Side-chain replacements in a minibinder against a scavenger mRNA decapping enzyme

The target is a scavenger mRNA decapping enzyme from Bdellovibrionota, or possibly one domain of it. Its site combines a largely hydrophobic helix near the amino terminus with several neighbouring loops.

Target sequence: MEDCLFCKIHKGEIPSTRVYEDENVIAFRDLYPQAKEHILFIHKRHTKNVNELVATDPSELSDVFLAIKKYTEDSKLTETGFRVVTNFGPDGGQTVFHTHFHLLGGQKLKGFGA

Starting binder, 93 residues: SKKEEREFYTRILQLIQALSNAYERLNEFGRPEAEKYFDKAMEIARQLNKILSEGASEEEVKKLEELEKEGEELYKEYEELEKELEEEEKKNQ

Computed backbone of the complex, before any changes:
Amino acid sequence: MEDCLFCKIHKGEIPSTRVYEDENVIAFRDLYPQAKEHILFIHKRHTKNVNELVATDPSELSDVFLAIKKYTEDSKLTETGFRVVTNFGPDGGQTVFHTHFHLLGGQKLKGFGA
Amino acid sequence: SKKEEREFYTRILQLIQALSNAYERLNEFGRPEAEKYFDKAMEIARQLNKILSEGASEEEVKKLEELEKEGEELYKEYEELEKELEEEEKKNQ
Repeated sequence: MEDCLFCKIHKGEIPSTRVYEDENVIAFRDLYPQAKEHILFIHKRHTKNVNELVATDPSELSDVFLAIKKYTEDSKLTETGFRVVTNFGPDGGQTVFHTHFHLLGGQKLKGFGA
Repeated sequence: SKKEEREFYTRILQLIQALSNAYERLNEFGRPEAEKYFDKAMEIARQLNKILSEGASEEEVKKLEELEKEGEELYKEYEELEKELEEEEKKNQ
């Protein structure tokens, strides 16, 4: 396992407000939320970005989206809607190089793309 | 100590996330200042990754602390810009 900030959160070396965990995936609140609900979902196995995640083992993408499905059903975000975003590289806005998916919701979201 | 180290890394993560949030917010409004927030977040992230992967020397930790101070100053500038963005958003909505 490569050592990065999100790996340290997974290991408990950096505290977080965890809202979901299963065998493969953890999710925790973003400290600077851009919406009323802003949750980061990560696979416990370190990959740097979504392309690496899919190339290594495509079933791990399913692990993440099954976790998102369960979380959004349990939190009732399925009733109002949500957005899932993953950024790849600098032009995509990625600053932490552990593949992560932003779950945004709990309010009307602004237009896509900036 | 482990507690001091944990607090330091927590503070650095928070700053990276804060600067990334500032970038996204400013970019949403087409503000040219956005890029310097992203650039600073990347500088901090790269320096931290170097420390975590290669081990912490006194010099490399000092460099990260200097970048942290610069990032904090930049975020204070953003807080003033955010007030302008809130006013602009109010007028456009």

The binder's first helix runs past target Leu5, Ile14, Leu31 and Tyr32, its second meets the loop around target Thr95, and its third reaches target Lys110. All structures and verdicts on binding here come from computation, not measurement. Each mutant is made from the running best and compared with it, and its replacements are discarded unless stated otherwise.

The first mutant combines p.Gln14Tyr, p.Ile16Tyr and p.Glu89Asp. Binder Gln14 rests on target Leu31, Ile16 grazes target Leu5, Thr95 and Val96, and Glu89 forms a salt bridge with target Lys110. The mutant ranks lower. It has no reliable placement, so crowding by the tyrosines is only a possibility.

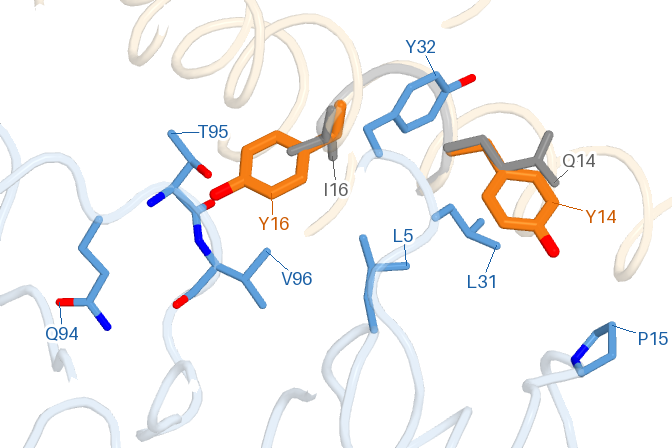
Replacements p.Ile16Tyr and p.Gln14Tyr overlaid on the earlier pose, with old side chains gray, new ones orange and target residues, including Leu31 and Thr95, blue. Only one of the repeated predictions is pictured each time, with dashes for its possible hydrogen bonds; a bond that most other predictions lack is treated as absent in the text.

In p.Thr10Met with p.Asn27Trp, the original threonine brushes target Ile14 and Pro15, and the asparagine target Ala114. The pair is predicted to bind worse. Its pose is uncertain, leaving no contacts to explain why.

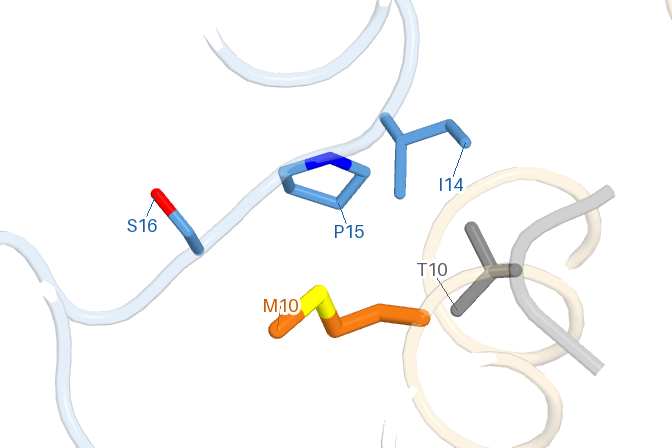
Replacement p.Thr10Met beside target Ile14, Pro15 and Ser16.

Next come p.Arg6Ile, p.Gln17Met and p.Met42Ile. Binder Arg6 lies against target Glu13 and Pro15, Gln17 skims the surface around target Leu31, and Met42 covers target Thr95 and Phe97. The ranking is essentially unchanged. Met17 settles against target Asp30 and Tyr32, while Ile6 loses target Pro15 and Ile42 target Phe97, so gains and losses may cancel.

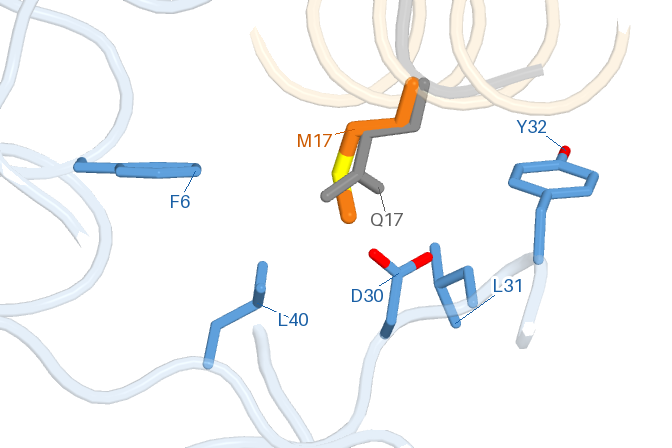
Replacement p.Gln17Met among target Phe6, Asp30, Leu31 and Tyr32.

Replacements p.Glu24Gln and p.Leu48Lys alter residues resting on target Gln34 and Leu5, respectively. This mutant comes out behind in the prediction and has no dependable pose. A charge beside hydrophobic target Leu5 is a plausible cost, although it is not tested alone.

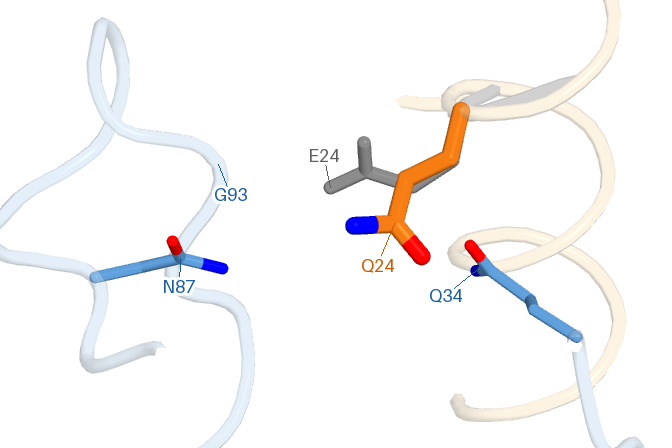
Replacement p.Glu24Gln overlaid on the earlier pose, near target Gln34, Asn87 and Gly93.

With p.Glu28Ala and p.Leu52Ala, a glutamate lying on target Lys110 and a leucine grazing target Asp3, Cys4 and Lys8 are shortened. The design ranks lower and cannot be placed confidently. The alanines may withdraw support from both ends of the interface.

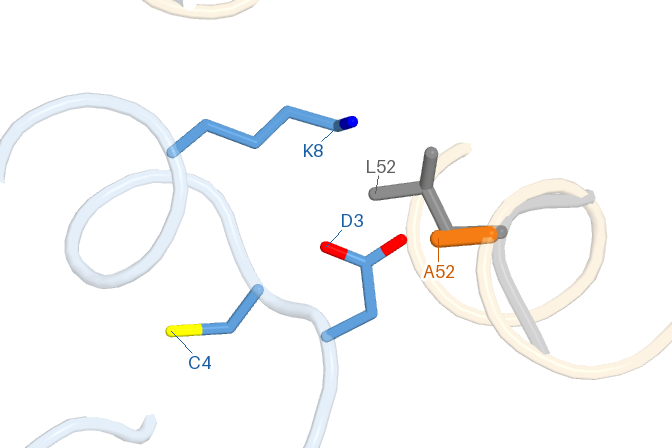
Replacement p.Leu52Ala overlaid on the earlier pose, near target Asp3, Cys4 and Lys8.

The pair p.Gln14Gly and p.Tyr75Val changes a glutamine on target Leu31 and a tyrosine just reaching target Tyr32. Predicted binding is worse. No trustworthy pose emerges, though both new residues generally suit helices less well.

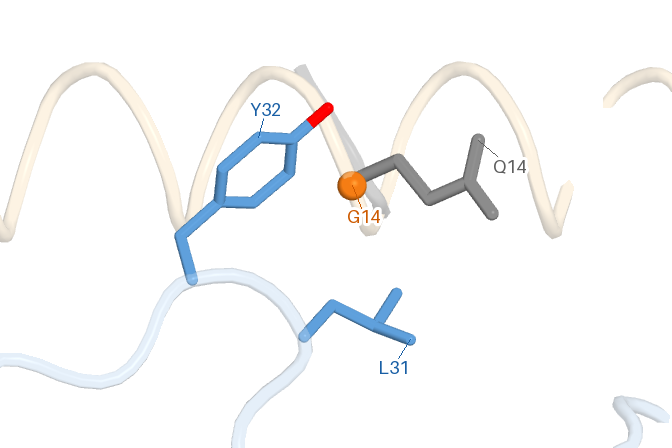
Replacement p.Gln14Gly beside target Leu31 and Tyr32.

In p.Tyr9Trp with p.Leu13Tyr, the old tyrosine lies on target Lys8 and Ile14, and the leucine on target Leu5, Phe6 and Ile9. The mutant is predicted to bind far better and becomes the running best. Both new residues keep those partners, and Tyr13 adds target Ile14 and Leu31. The larger rings probably fill this hydrophobic surface more completely, outweighing hydrogen bonds lost by binder Ser20 and Asn21, but their separate shares are unknown.

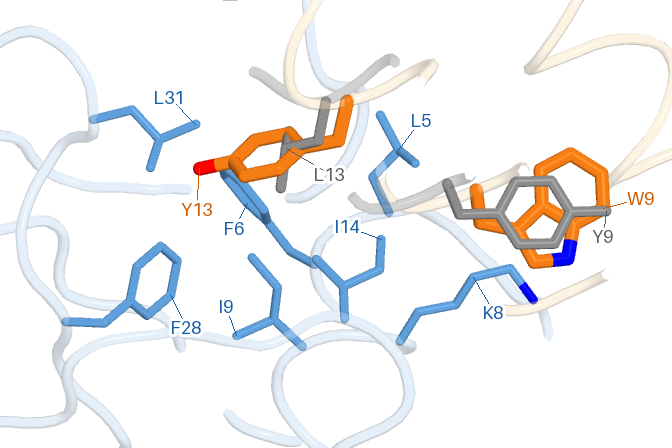
Replacements p.Leu13Tyr and p.Tyr9Trp with target Leu5, Phe6, Lys8, Ile9, Ile14 and Leu31.

Replacements p.Ile16Tyr, p.Glu24Thr and p.Leu48Ile follow. Binder Ile16 lightly touches target Leu5 and Thr95, Glu24 meets target Gln34, and Leu48 meets target Leu5. The mutant falls far behind in the prediction, without a reliable pose. Both mutants bearing Tyr16 lose, which suggests, without proving, that space there is limited.

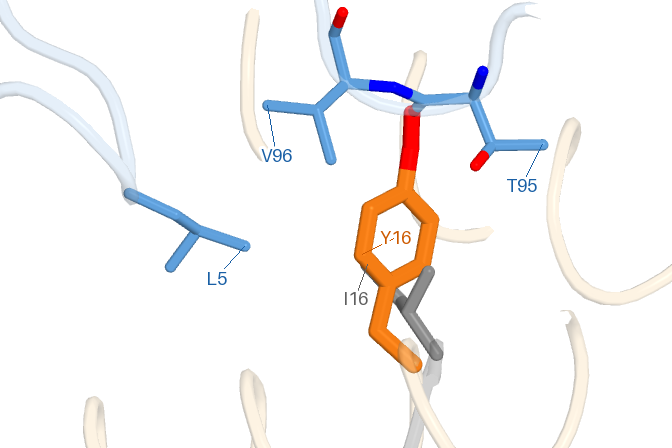
Replacement p.Ile16Tyr near target Leu5, Thr95 and Val96.

Another mutant joins p.Tyr13His, p.Asn21His and p.Tyr75Trp. Binder Tyr13 spans the patch from target Leu5 to Leu31, while binder Asn21 and, faintly, Tyr75 touch target Tyr32. It ranks far lower. His21 gains a hydrogen bond to target Gln34 and Trp75 leans on target Tyr32, but His13 loses target Leu31, and binder Arg25 nears the similarly charged target Lys110. The smaller, more polar ring at position 13 may be partly responsible.

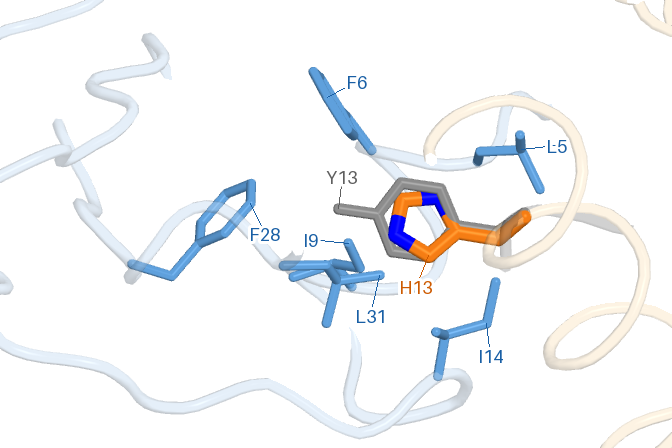
Replacement p.Tyr13His among target Leu5, Phe6, Ile9, Ile14 and Leu31.

On its own, p.Arg6Pro replaces an arginine resting on target Glu13. Binding is predicted to be far worse, and the pose is unresolved. Proline lacks a backbone amide hydrogen and probably disturbs the first helix.

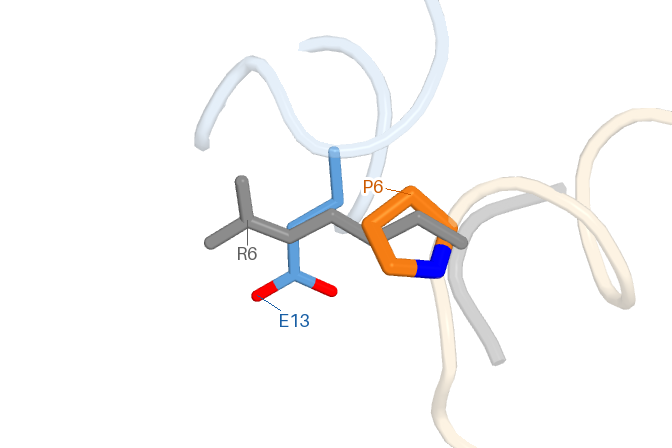
Replacement p.Arg6Pro overlaid on the earlier pose, beside target Glu13.

In p.Gln17Lys with p.Ala18Val, both original residues contact target Tyr32, and the glutamine also target Leu31. The pair ranks far lower. Those contacts persist and Lys17 adds a salt bridge to target Asp30, although binder Thr10 leaves target Ile14. Partly burying a charge, or placing branched valine in a helix, may cost more than the bridge returns.

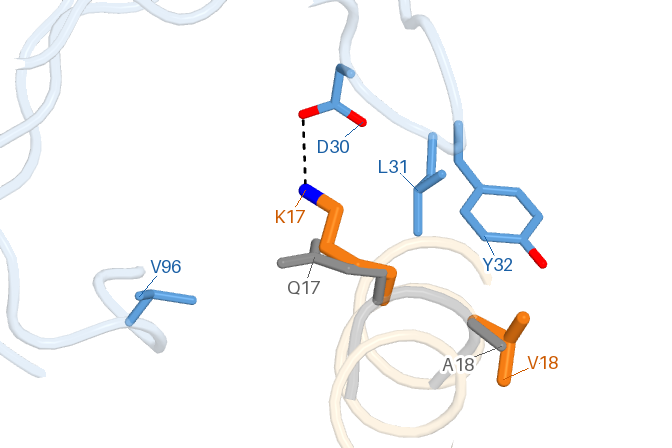
Replacements p.Gln17Lys and p.Ala18Val near target Asp30, Leu31 and Tyr32.

Replacements p.Asn21Ser, p.Glu24Trp and p.Leu52Phe change an asparagine on target Tyr32, a glutamate on target Gln34 and a leucine on target Asp3 and Cys4. The mutant comes out ahead in the prediction, and all three are carried forward. The old contacts remain, while Phe52 extends to target Leu5 and Lys8. That wider coverage may help, but its effect is not isolated.

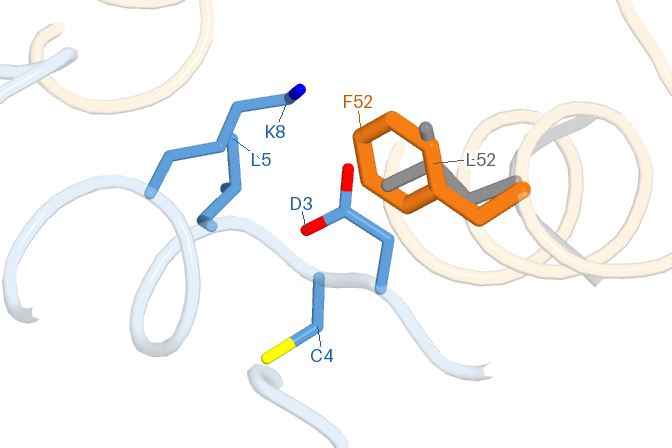
Replacement p.Leu52Phe with target Asp3, Cys4, Leu5 and Lys8.

The next mutant carries p.Gln17Met, p.Phe38Tyr and p.Leu48Tyr. Binder Gln17 lies on target Leu31 and Tyr32, Phe38 on target Pro90, Gly93 and Thr95, and Leu48 on target Leu5. It is predicted to bind worse. Tyr38 and Tyr48 form hydrogen bonds to the target backbone at Gln94 and Asp3, respectively. However, binder Met42, Ala45 and Asn49 lose contacts with the target's Thr95 loop, suggesting that the second helix sits less well.

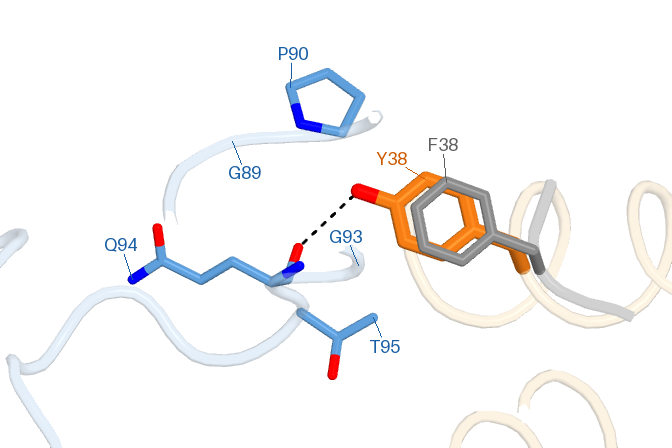
Replacement p.Phe38Tyr beside target Pro90, Gly93, Gln94 and Thr95.

Alone, p.Phe38Tyr adds a hydroxyl to the ring facing target Pro90, Gly93 and Thr95. This design ranks far lower. The ring keeps its partners but makes no hydrogen bond to the target, and binder Ala45 loses target Thr95. An unsatisfied hydroxyl may be the cost, consistent with the milder loss in the preceding mutant, where it has a partner.

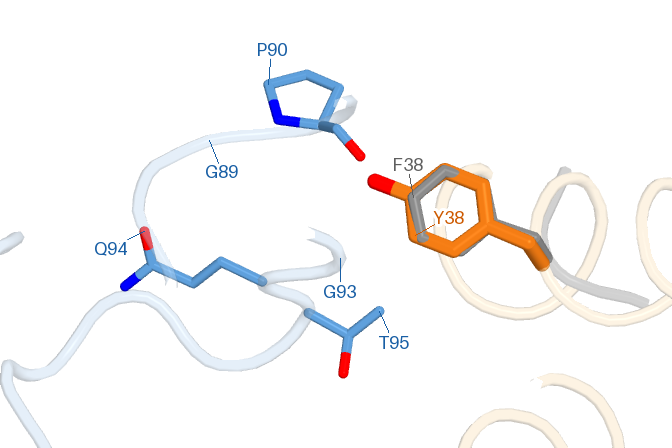
Replacement p.Phe38Tyr with target Gly89, Pro90, Gly93, Gln94 and Thr95.

Also made singly, p.Gln17Met replaces the amide lying on target Leu31 and Tyr32. The mutant ranks higher and becomes the running best. Met17 retains both partners and reaches target Phe6, while binder Ser20 regains its hydrogen bond to target Thr95. A flexible, nonpolar chain seems to suit this recess, a benefit that accompanying replacements may have masked earlier.

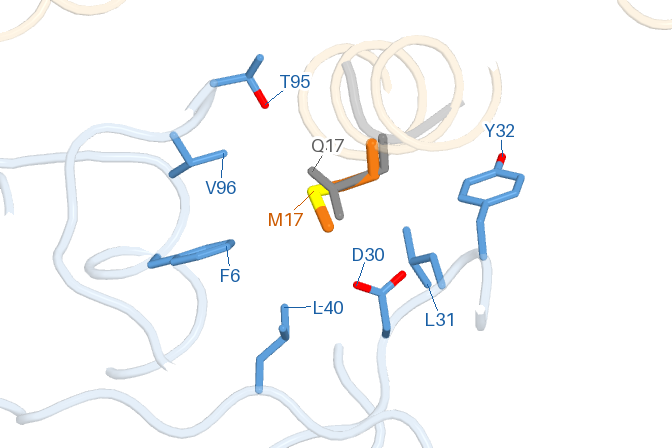
Replacement p.Gln17Met among target Phe6, Leu31, Tyr32 and Leu40.

Together, p.Arg6Ile, p.Gln14His and p.Ala45Asn alter an arginine on target Glu13, a glutamine on target Leu31 and an alanine on target Thr95 and Phe97. The prediction puts this mutant behind. His14 keeps its partner and Asn45 hydrogen-bonds to the backbone of target Thr95, but Ile6 scarcely reaches target Glu13, and binder Ile16, Met42 and Phe52 lose contacts. The larger residue at position 45 may push the surfaces apart.

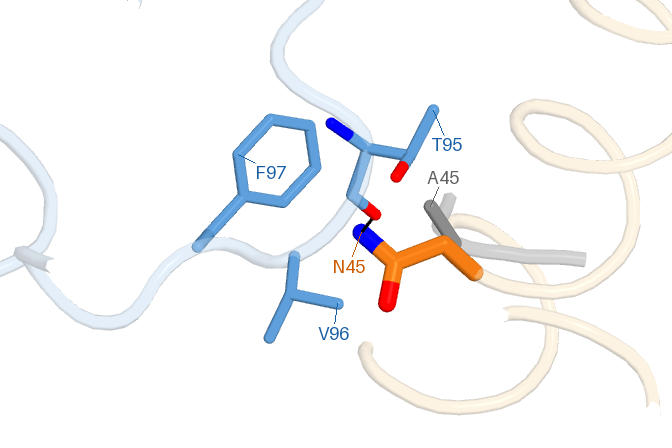
Replacement p.Ala45Asn beside target Thr95, Val96 and Phe97.

Replacement p.Trp9Val exchanges the ring covering target Lys8 and Ile14 for a short, branched chain. Predicted binding is far worse. Val9 holds only target Ile14, and binder Ile16, Ala41 and Ala45 lose their packing against target Thr95. The broad ring thus appears to help seat the whole binder.

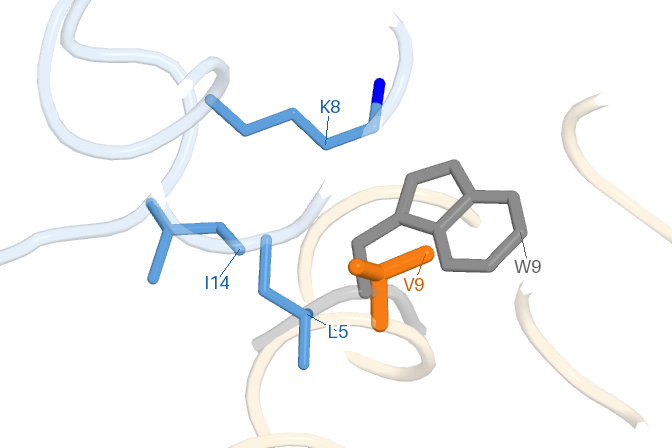
Replacement p.Trp9Val near target Leu5, Lys8 and Ile14.

With p.Leu48Met, the residue replaced rests on target Leu5. The mutant ranks lower. Methionine keeps that contact, but binder Phe52 loses it, and binder Ile16 and Ala45 slip from target Thr95. Leucine's shape may therefore matter as well as its hydrophobicity.

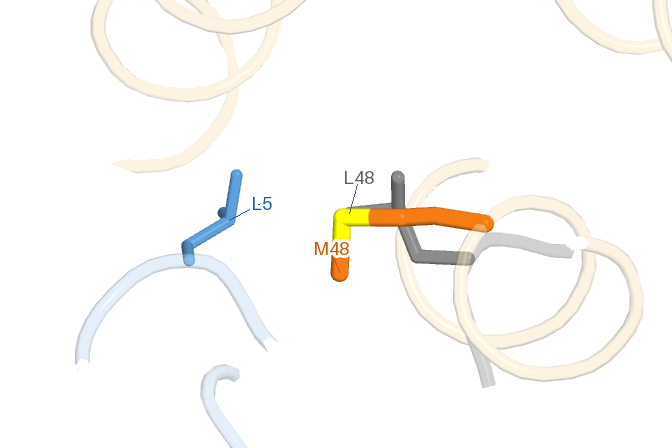
Replacement p.Leu48Met beside target Leu5.

The best design overall carries p.Tyr9Trp, p.Leu13Tyr, p.Gln17Met, p.Asn21Ser, p.Glu24Trp and p.Leu52Phe. It is predicted to bind far better than the start, with a confidently modelled interface.

Final sequence: SKKEEREFWTRIYQLIMALSSAYWRLNEFGRPEAEKYFDKAMEIARQLNKIFSEGASEEEVKKLEELEKEGEELYKEYEELEKELEEEEKKNQ

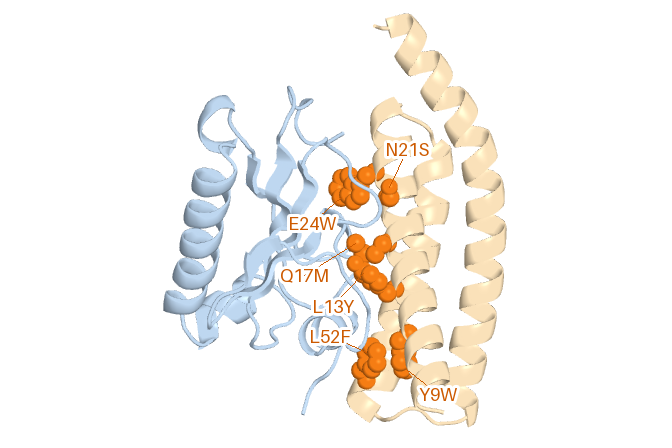
The final complex, with the target pale blue, the binder pale orange and side chains that differ from the start as orange spheres.

The predictions favor broad, largely nonpolar coverage of the target's amino-terminal helix and the adjoining Ile14, Leu31 and Tyr32. On the binder, this means large aromatic rings at positions 9 and 13, methionine at 17 and leucine at 48. Binder Phe52, Ser21 and Trp24 are favored as a group. Against the target's Thr95 loop, the preferred design keeps an unhydroxylated ring at 38, methionine at 42, a small residue at 45 and a hydrogen-bonding serine at 20, while binder Glu28 and Glu89 pair with target Lys110.

The predictions disfavor proline at binder position 6, valine at 9, tyrosine at 38 and methionine at 48. Less certainly, since they appear only in combinations, they also disfavor histidine at 13, tyrosine at 16 and lysine at 17 or 48. Throughout, they favor preserving close packing over adding a hydrogen bond or salt bridge at its expense.